# Mutating a minibinder against phosphocarrier protein HPr

The target is phosphocarrier protein HPr from Eubacteriales: MVKQEIVVNNQSGLHARPANEFVKMAAHYPCKVTLAKGSKNYNGKSIVSVLSACVKCGSSIEIVCDGEQEEEALRDLVQAVKSGLGE

The starting binder is: SSEPERIGRRVIRAVLIADGPPRQVRQVRRDIEEFAREVDDPELIRALRRALREAAREVARRLAAQ

Computed backbone of the complex, before any changes:
């Protein structure tokens, strides 16, 4: 299991197209992908779950990857968020 | 309306009619049930299910009027 805390800085946060891009990337990997925000955990491979987390610009989240290719998954997802998820 | 109901409507609208590819009602229902297995938030889950049911009726009315 690997994890990293990150601040989401793109204008839309994890809504609309950025949320869809995050979910598509997470689905590429066989490991479990979890978004932690506040006291709750959300499935990073589920668009309903990611949208329900209500992650806005400026929010702090933790990305947790657990399983096969967990290190690659974490690296790619963190880089995608830092790059703004196409924004 | 309550906060879970407001969030549920916003999420369903975003999934079904957001800027991304459109999603079918059946696929959204599956996603909600997956969410319900993983997150212990019964008020939000009920709100999501209700919002989807309302949105599905609206989609059906639009198709019938074409």
């Amino acid at each position: 299991m690997v994890k990293q805390e990150i601040v989401v800085n793109n204008q839309s946060g994890l809504h609309a197209r950025p949320a869809n891009e995050f979910v598509k990337m997470a689905a590429h990997y066989p490991c479990k992908v979890t978004l932690a925000k506040g006291s709750k955990n959300y499935n990073g491979k589920s668009i309903v779950s990611v949208l329900s987390a209500c992650v806005k610009c400026g929010s702090s989240i933790e990305i947790v990857c657990d399983g096969e290719q967990e290190e690659e998954a974490l690296r790619d997802l963190v880089q995608a968020v830092k790059s703004g998820l196409g924004e | 309306s309550s906060e879970p109901e407001r969030i549920g409507r916003r999420v369903i609208r975003a999934v079904l009619i957001a800027d991304g590819p459109p999603r079918q009602v059946r696929q959204v229902r599956r996603d909600i049930e997956e969410f319900a297995r993983e997150v212990d938030d019964p008020e939000l889950i009920r709100a999501l299910r209700r919002a989807l049911r309302e949105a599905a009726r609206e989609v059906a009315r639009r198709l019938a009027a074409q």

All structures and mutation effects described here are computed predictions, not measurements.

## p.Val11Leu/p.Ala14Val

What happens when two hydrophobic side chains in binder helix 1 grow? The step is predicted to be severely damaging relative to the template, the best design so far. Binder Val11 rests against target Leu51, which Ala14 only grazes. The variant cannot be placed reliably, so crowding is only a possible explanation.

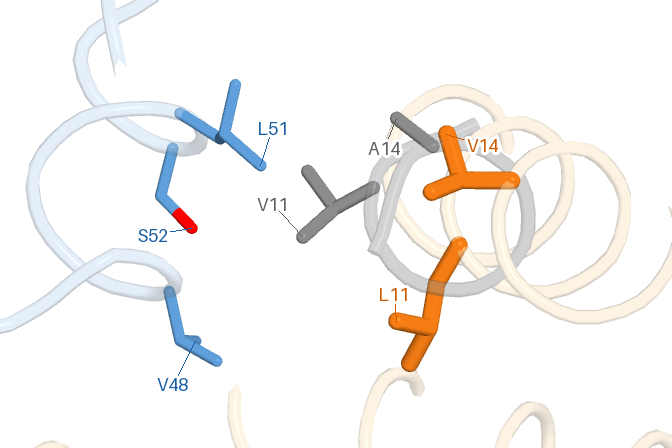
Overlay of p.Val11Leu/p.Ala14Val on the template pose near target Val48, Leu51 and Ser52, with old side chains gray, new ones orange and target residues blue. Here and below, any dashes link polar atoms that lie close in one sampled model; the text counts only contacts that most of the models share.

## p.Asp19Asn/p.Phe35Tyr

Does it help to neutralize a loop charge and add a hydroxyl in helix 2? This pair is predicted to be very damaging and leaves the pose uncertain. Binder Asp19 hardly reaches target Ala16, whereas Phe35 lies against target Tyr42, Val48, Ser49 and Ser52, where a hydroxyl might fit poorly.

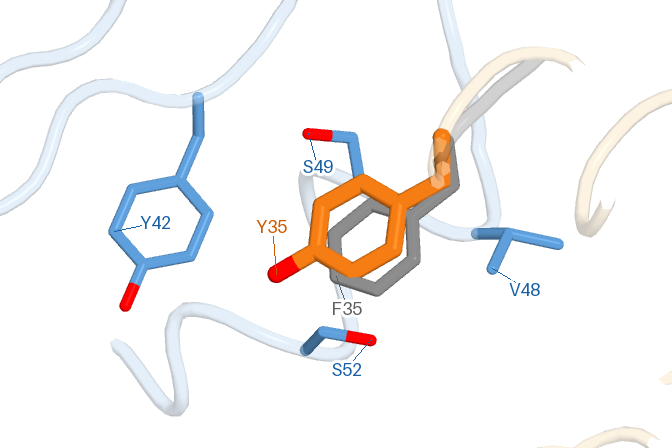
Overlay of p.Phe35Tyr on the template pose beside target Tyr42, Val48, Ser49 and Ser52.

## p.Pro21Leu/p.Ile32Leu/p.Phe35Tyr

How does that tyrosine fare alongside two new leucines in helix 2? The combination is predicted to be severely damaging. Binder Pro21 skims target Asn20, and Ile32 meets target Val48. Leucine's different branching could disturb the latter fit, but no dependable pose emerges to show it.

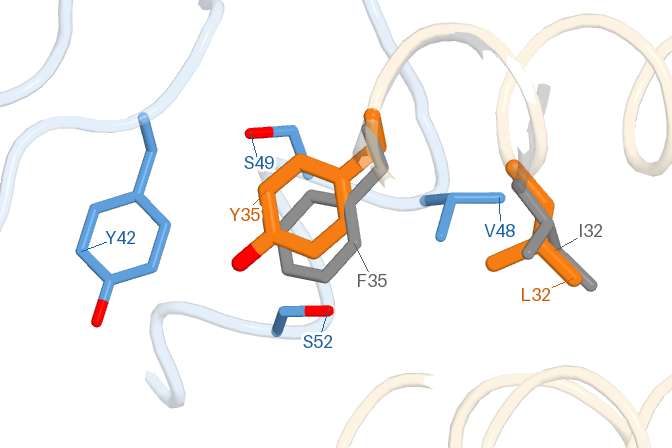
Mutations p.Ile32Leu/p.Phe35Tyr near target Tyr42, Val48, Ser49 and Ser52.

## p.Glu34Asn/p.Phe35Leu/p.Asp41Trp

What if the ring becomes leucine and two acids are replaced? The step is predicted to be damaging, with its new contacts unresolved. Besides the ring, it removes the carboxylates through which binder Glu34 hydrogen-bonds to target Asn43 and binder loop residue Asp41 pairs with target Lys40.

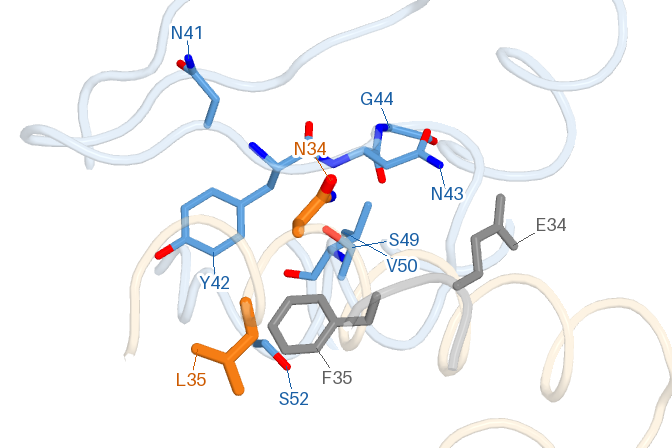
Overlay of p.Glu34Asn/p.Phe35Leu on the template pose near target Tyr42, Asn43, Ser49 and Ser52.

## p.Arg23Leu/p.Glu34Pro/p.Phe35Tyr

Can helix 2 take leucine, proline and tyrosine together? They are predicted to be highly damaging, and the binder's placement becomes unclear. Leucine and proline side chains cannot reproduce the hydrogen bonds from binder Arg23 and Glu34 to target Asn20 and Asn43, respectively. Proline may also distort the helix.

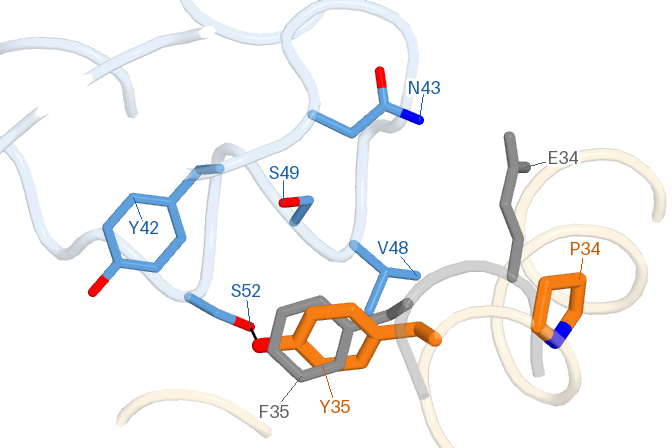
Mutations p.Glu34Pro/p.Phe35Tyr beside target Tyr42, Asn43 and Val48.

## p.Arg10Glu/p.Val11Ala

What about a reversed charge and a smaller side chain in helix 1? This is predicted to be damaging and yields no trustworthy pose. Binder Arg10 only brushes target Cys54, while alanine at 11 probably covers less of target Leu51 than valine does.

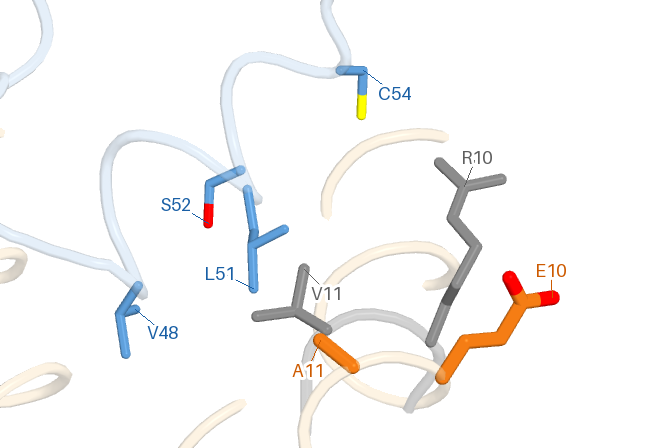
Overlay of p.Arg10Glu/p.Val11Ala on the template pose near target Leu51 and Cys54.

## p.Pro21His

Does replacing the proline early in helix 2 matter by itself? Histidine is predicted to be damaging and leaves the pose unsettled. Binder Pro21's faint contact with target Asn20 does not explain this; proline's rigidity may help shape the helix start.

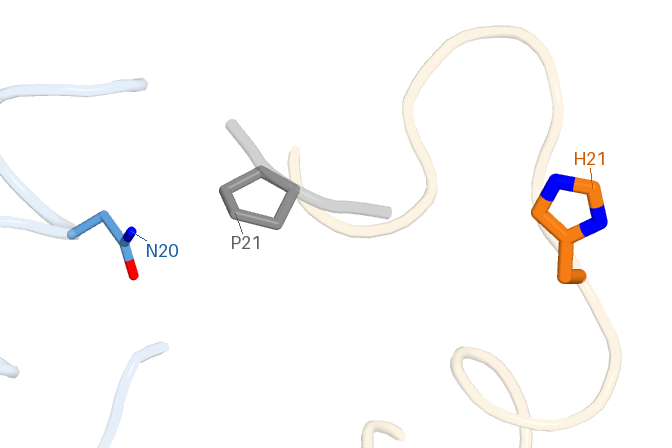
Overlay of p.Pro21His on the template pose beside target Asn20.

## p.Val15Phe/p.Glu38Tyr

Is there room for a new aromatic ring on each of the first two helices? The pair is predicted to be strongly damaging. Binder Val15 lightly touches target Val48 and Leu51, and Glu38 hydrogen-bonds to target Asn43. The rings might crowd the first site and disrupt the second, though their placement is unknown.

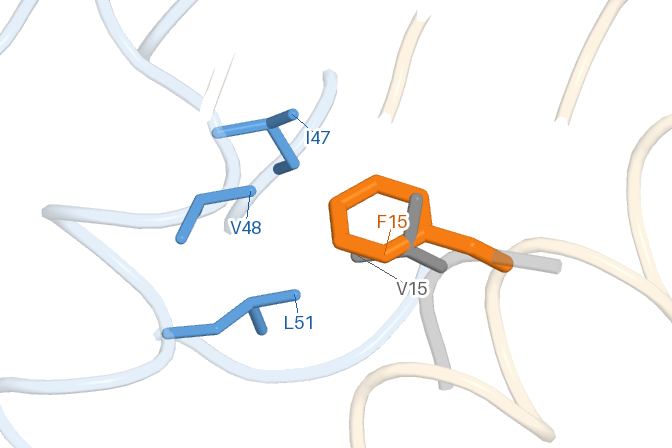
Overlay of p.Val15Phe on the template pose near target Ile47, Val48 and Leu51.

## p.Asp31Arg/p.Leu44Val

What follows from reversing a charge in helix 2 and shortening a leucine in helix 3? The result is predicted to be severely damaging, without a reliable pose. Binder Asp31 sits against target Val48, where arginine may be too bulky; Leu44 has only marginal contact with target Ser52.

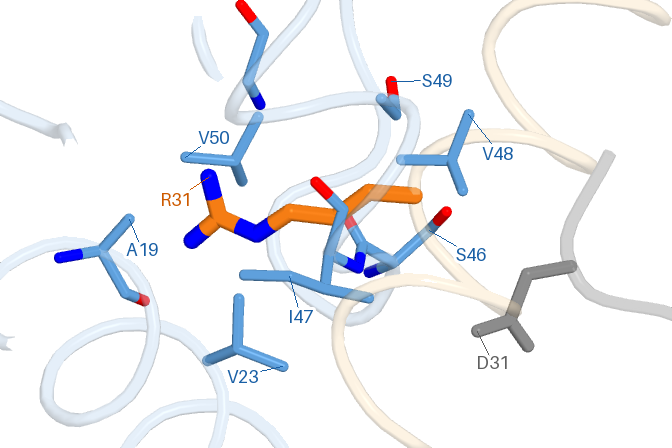
Overlay of p.Asp31Arg on the template pose near target Ser46, Ile47 and Val48.

## p.Ile7Val/p.Asp31Glu

Can one carbon fewer in helix 1 and one more in helix 2 make a difference? The step is predicted to be advantageous and becomes the template. Binder Val7 keeps isoleucine's contact with target Cys54. Binder Glu31 still touches target Val48 and adds hydrogen bonds to its backbone and to target Ser46, suggesting that the longer acid reaches donors aspartate cannot. Binder Val39 also gains contact with target Tyr42. Neither mutation is tested alone.

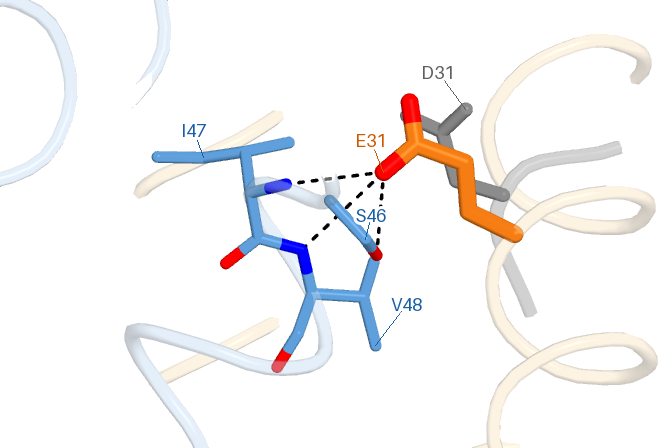
Mutation p.Asp31Glu beside target Ser46, Ile47 and Val48.

## p.Arg10Gln

What does a neutral amide do at position 10 of helix 1? It is predicted to be strongly advantageous and is carried forward. Binder Arg10 has no stable partner in the template, whereas Gln10 nestles against target His15 and Leu51 and hydrogen-bonds to the backbone of target Ala16. The shorter, uncharged side chain seems to suit this partly hydrophobic spot.

The binder also shifts: its Glu3 meets target Cys54, and its Arg13 and Ala14 meet target Ala16. In exchange, its Val7 leaves target Cys54, and its Val15 and Arg23 leave target Ile47.

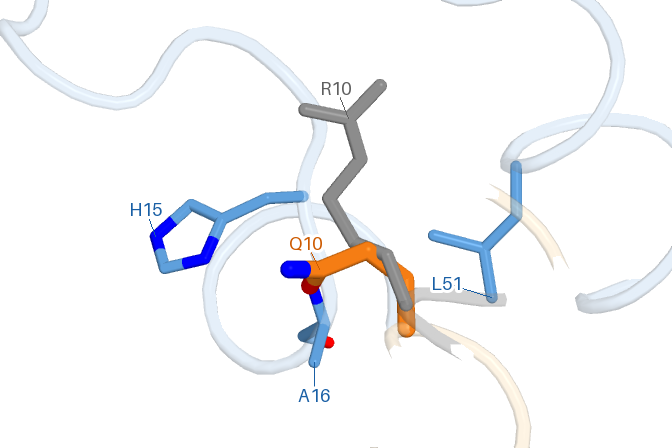
Mutation p.Arg10Gln near target His15, Ala16 and Leu51, with the old binder laid onto the new pose.

## p.Arg30Pro

Can the middle of helix 2 accept proline? The mutation is predicted to be very damaging. Neither residue at 30 steadily touches the target, but proline lacks the backbone hydrogen a helix uses, so the effect is probably structural. The pose moves, and binder Gln10 loses target His15 and Ala16, although earlier contacts return, including binder Glu34 with target Asn43.

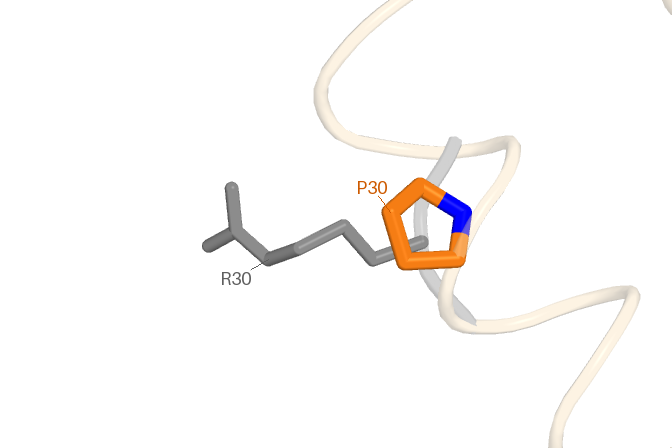
Mutation p.Arg30Pro, with no target residue close enough to draw.

## p.Arg13Glu

Does the charge at position 13 of helix 1 matter? Its reversal is predicted to be tolerated, with essentially no change, and the template keeps arginine. Both side chains lean on target Ala16, plausibly through their hydrocarbon stems.

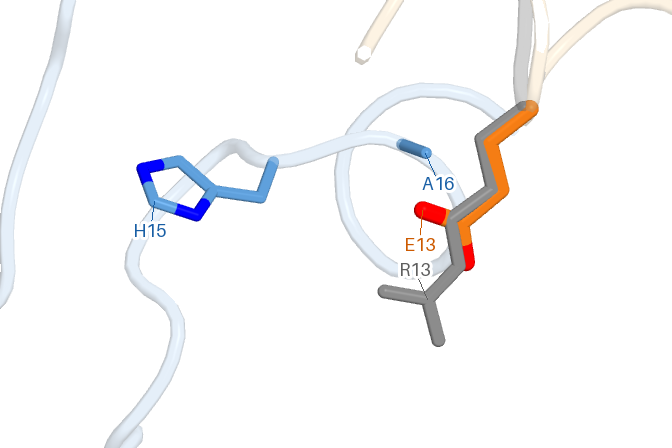
Mutation p.Arg13Glu beside target His15 and Ala16.

## p.Arg13Lys/p.Ala14Ile/p.Gln24Ala

How do lysine and isoleucine in helix 1 combine with alanine in helix 2? They are predicted to be severely damaging. Binder Ala14 touches target Ala16 and Ile47, and its backbone hydrogen-bonds to target Asn20; isoleucine retains only Ala16. Binder Lys13 and Ala24 lack steady partners, though Gln24 was already marginal. Binder Val11 and Ile17 also lose contacts, as if bulk at 14 pries the helix away.

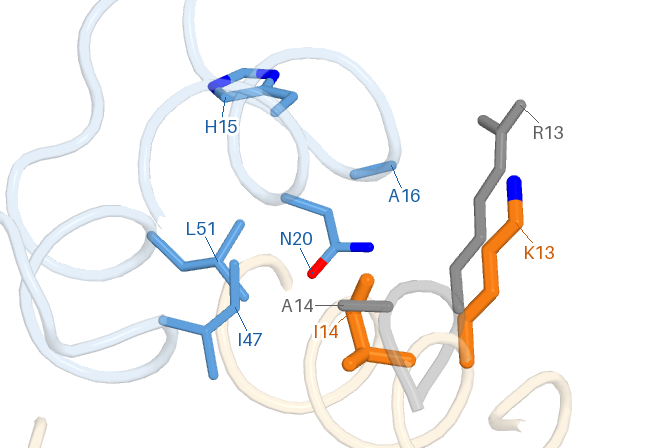
Mutations p.Arg13Lys/p.Ala14Ile near target Ala16, Asn20 and Ile47.

## p.Ala14Arg/p.Phe35Leu/p.Leu48Val

What if position 14 grows while two hydrophobic residues shrink? This is predicted to be highly damaging, with no credible placement. Arginine may not fit alanine's space, and the other mutations shorten binder Phe35 and helix 3's Leu48, both neighbors of target Val48.

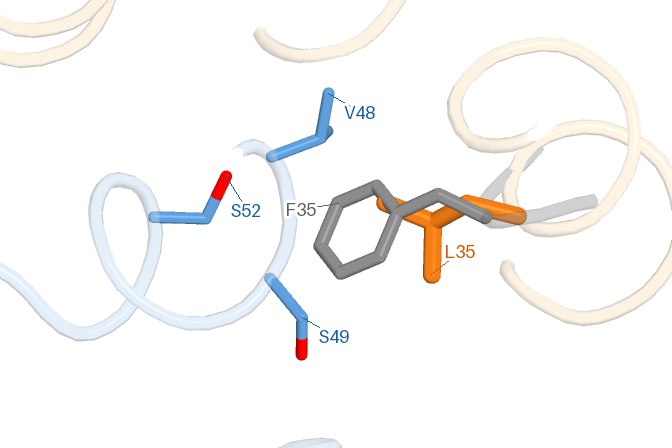
Overlay of p.Phe35Leu on the template pose beside target Val48, Ser49 and Ser52.

## p.Gln10Arg/p.Val28Ala

What comes of restoring arginine while trimming a valine in helix 2? The step is predicted to be strongly damaging and leaves the pose in doubt. It undoes the favorable glutamine, and shrinking binder Val28 may also uncover target Val48.

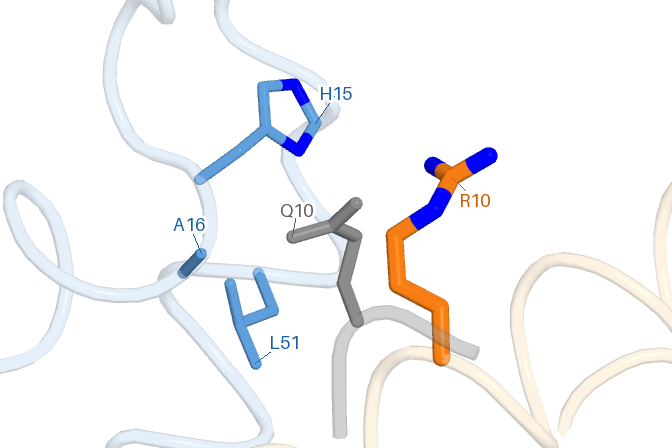
Mutation p.Gln10Arg near target His15, Ala16 and Leu51.

## p.Arg13Glu/p.Phe35Val/p.Val39Thr

How does Glu13 fare with a smaller residue at 35 and a loop threonine? The trio is predicted to be advantageous and becomes the template. Binder Glu13 keeps contact with target Ala16 and now forms a salt bridge with target Arg17. Binder Val35 retains target Ser49 but gives up Val48 and Ser52, while neither residue at 39 has a steady partner. Binder Ala14 and Ile17 lose target Ala16. Because p.Arg13Glu alone changes little, the gain appears to need one or both companions.

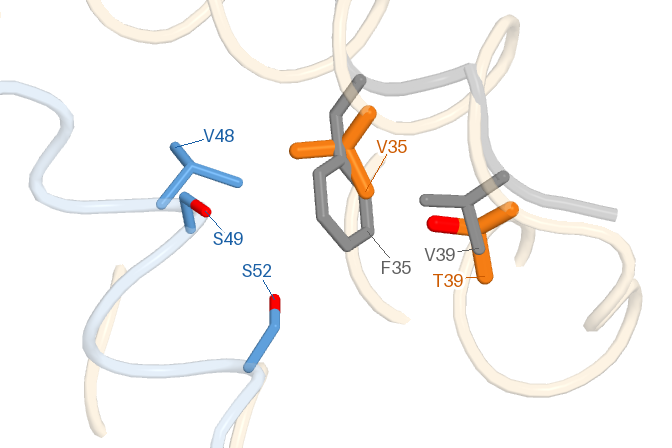
Mutations p.Phe35Val/p.Val39Thr near target Val48, Ser49 and Ser52.

## What the predictions favor

The best design carries p.Ile7Val/p.Arg10Gln/p.Arg13Glu/p.Asp31Glu/p.Phe35Val/p.Val39Thr. It is predicted to be far better than the start, with a confidently modelled interface.

Its sequence is: SSEPERVGRQVIEAVLIADGPPRQVRQVRREIEEVARETDDPELIRALRRALREAAREVARRLAAQ

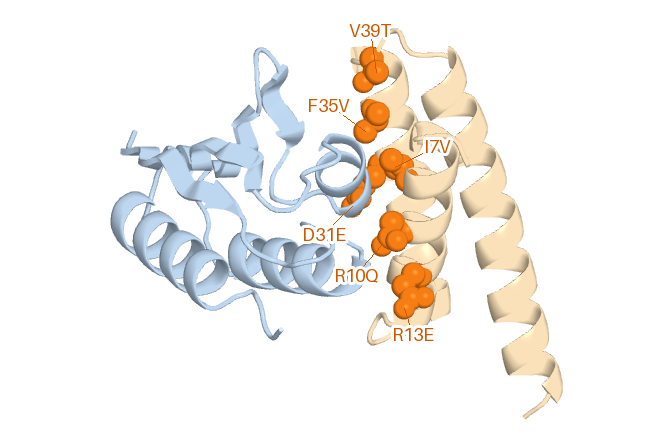
The final complex, with the target pale blue, the binder pale orange and side chains that differ from the start as orange spheres.

The predictions favor hydrophobic cover for the target's exposed nonpolar residues: binder Val7 and Val11 on target Leu51, a small Ala14 on target Ile47, and binder Val28, Ile32 and Leu48 around target Val48.

Around this center, they favor polar side chains of suitable reach. Binder Gln10, against target His15 and Leu51, has the clearest individual support. Binder Glu31 hydrogen-bonds to target Ser46 and the backbone of target Ile47 and Val48, while binder Glu3 and Glu13 pair with target Lys56 and Arg17. Binder position 35 need not be aromatic.

They disfavor proline in the middle of helix 2 and replacing binder Pro21. Larger residues at binder positions 11, 14 and 15, arginine at 31, and tyrosine or leucine at 35 also look risky, although each appears only alongside other mutations.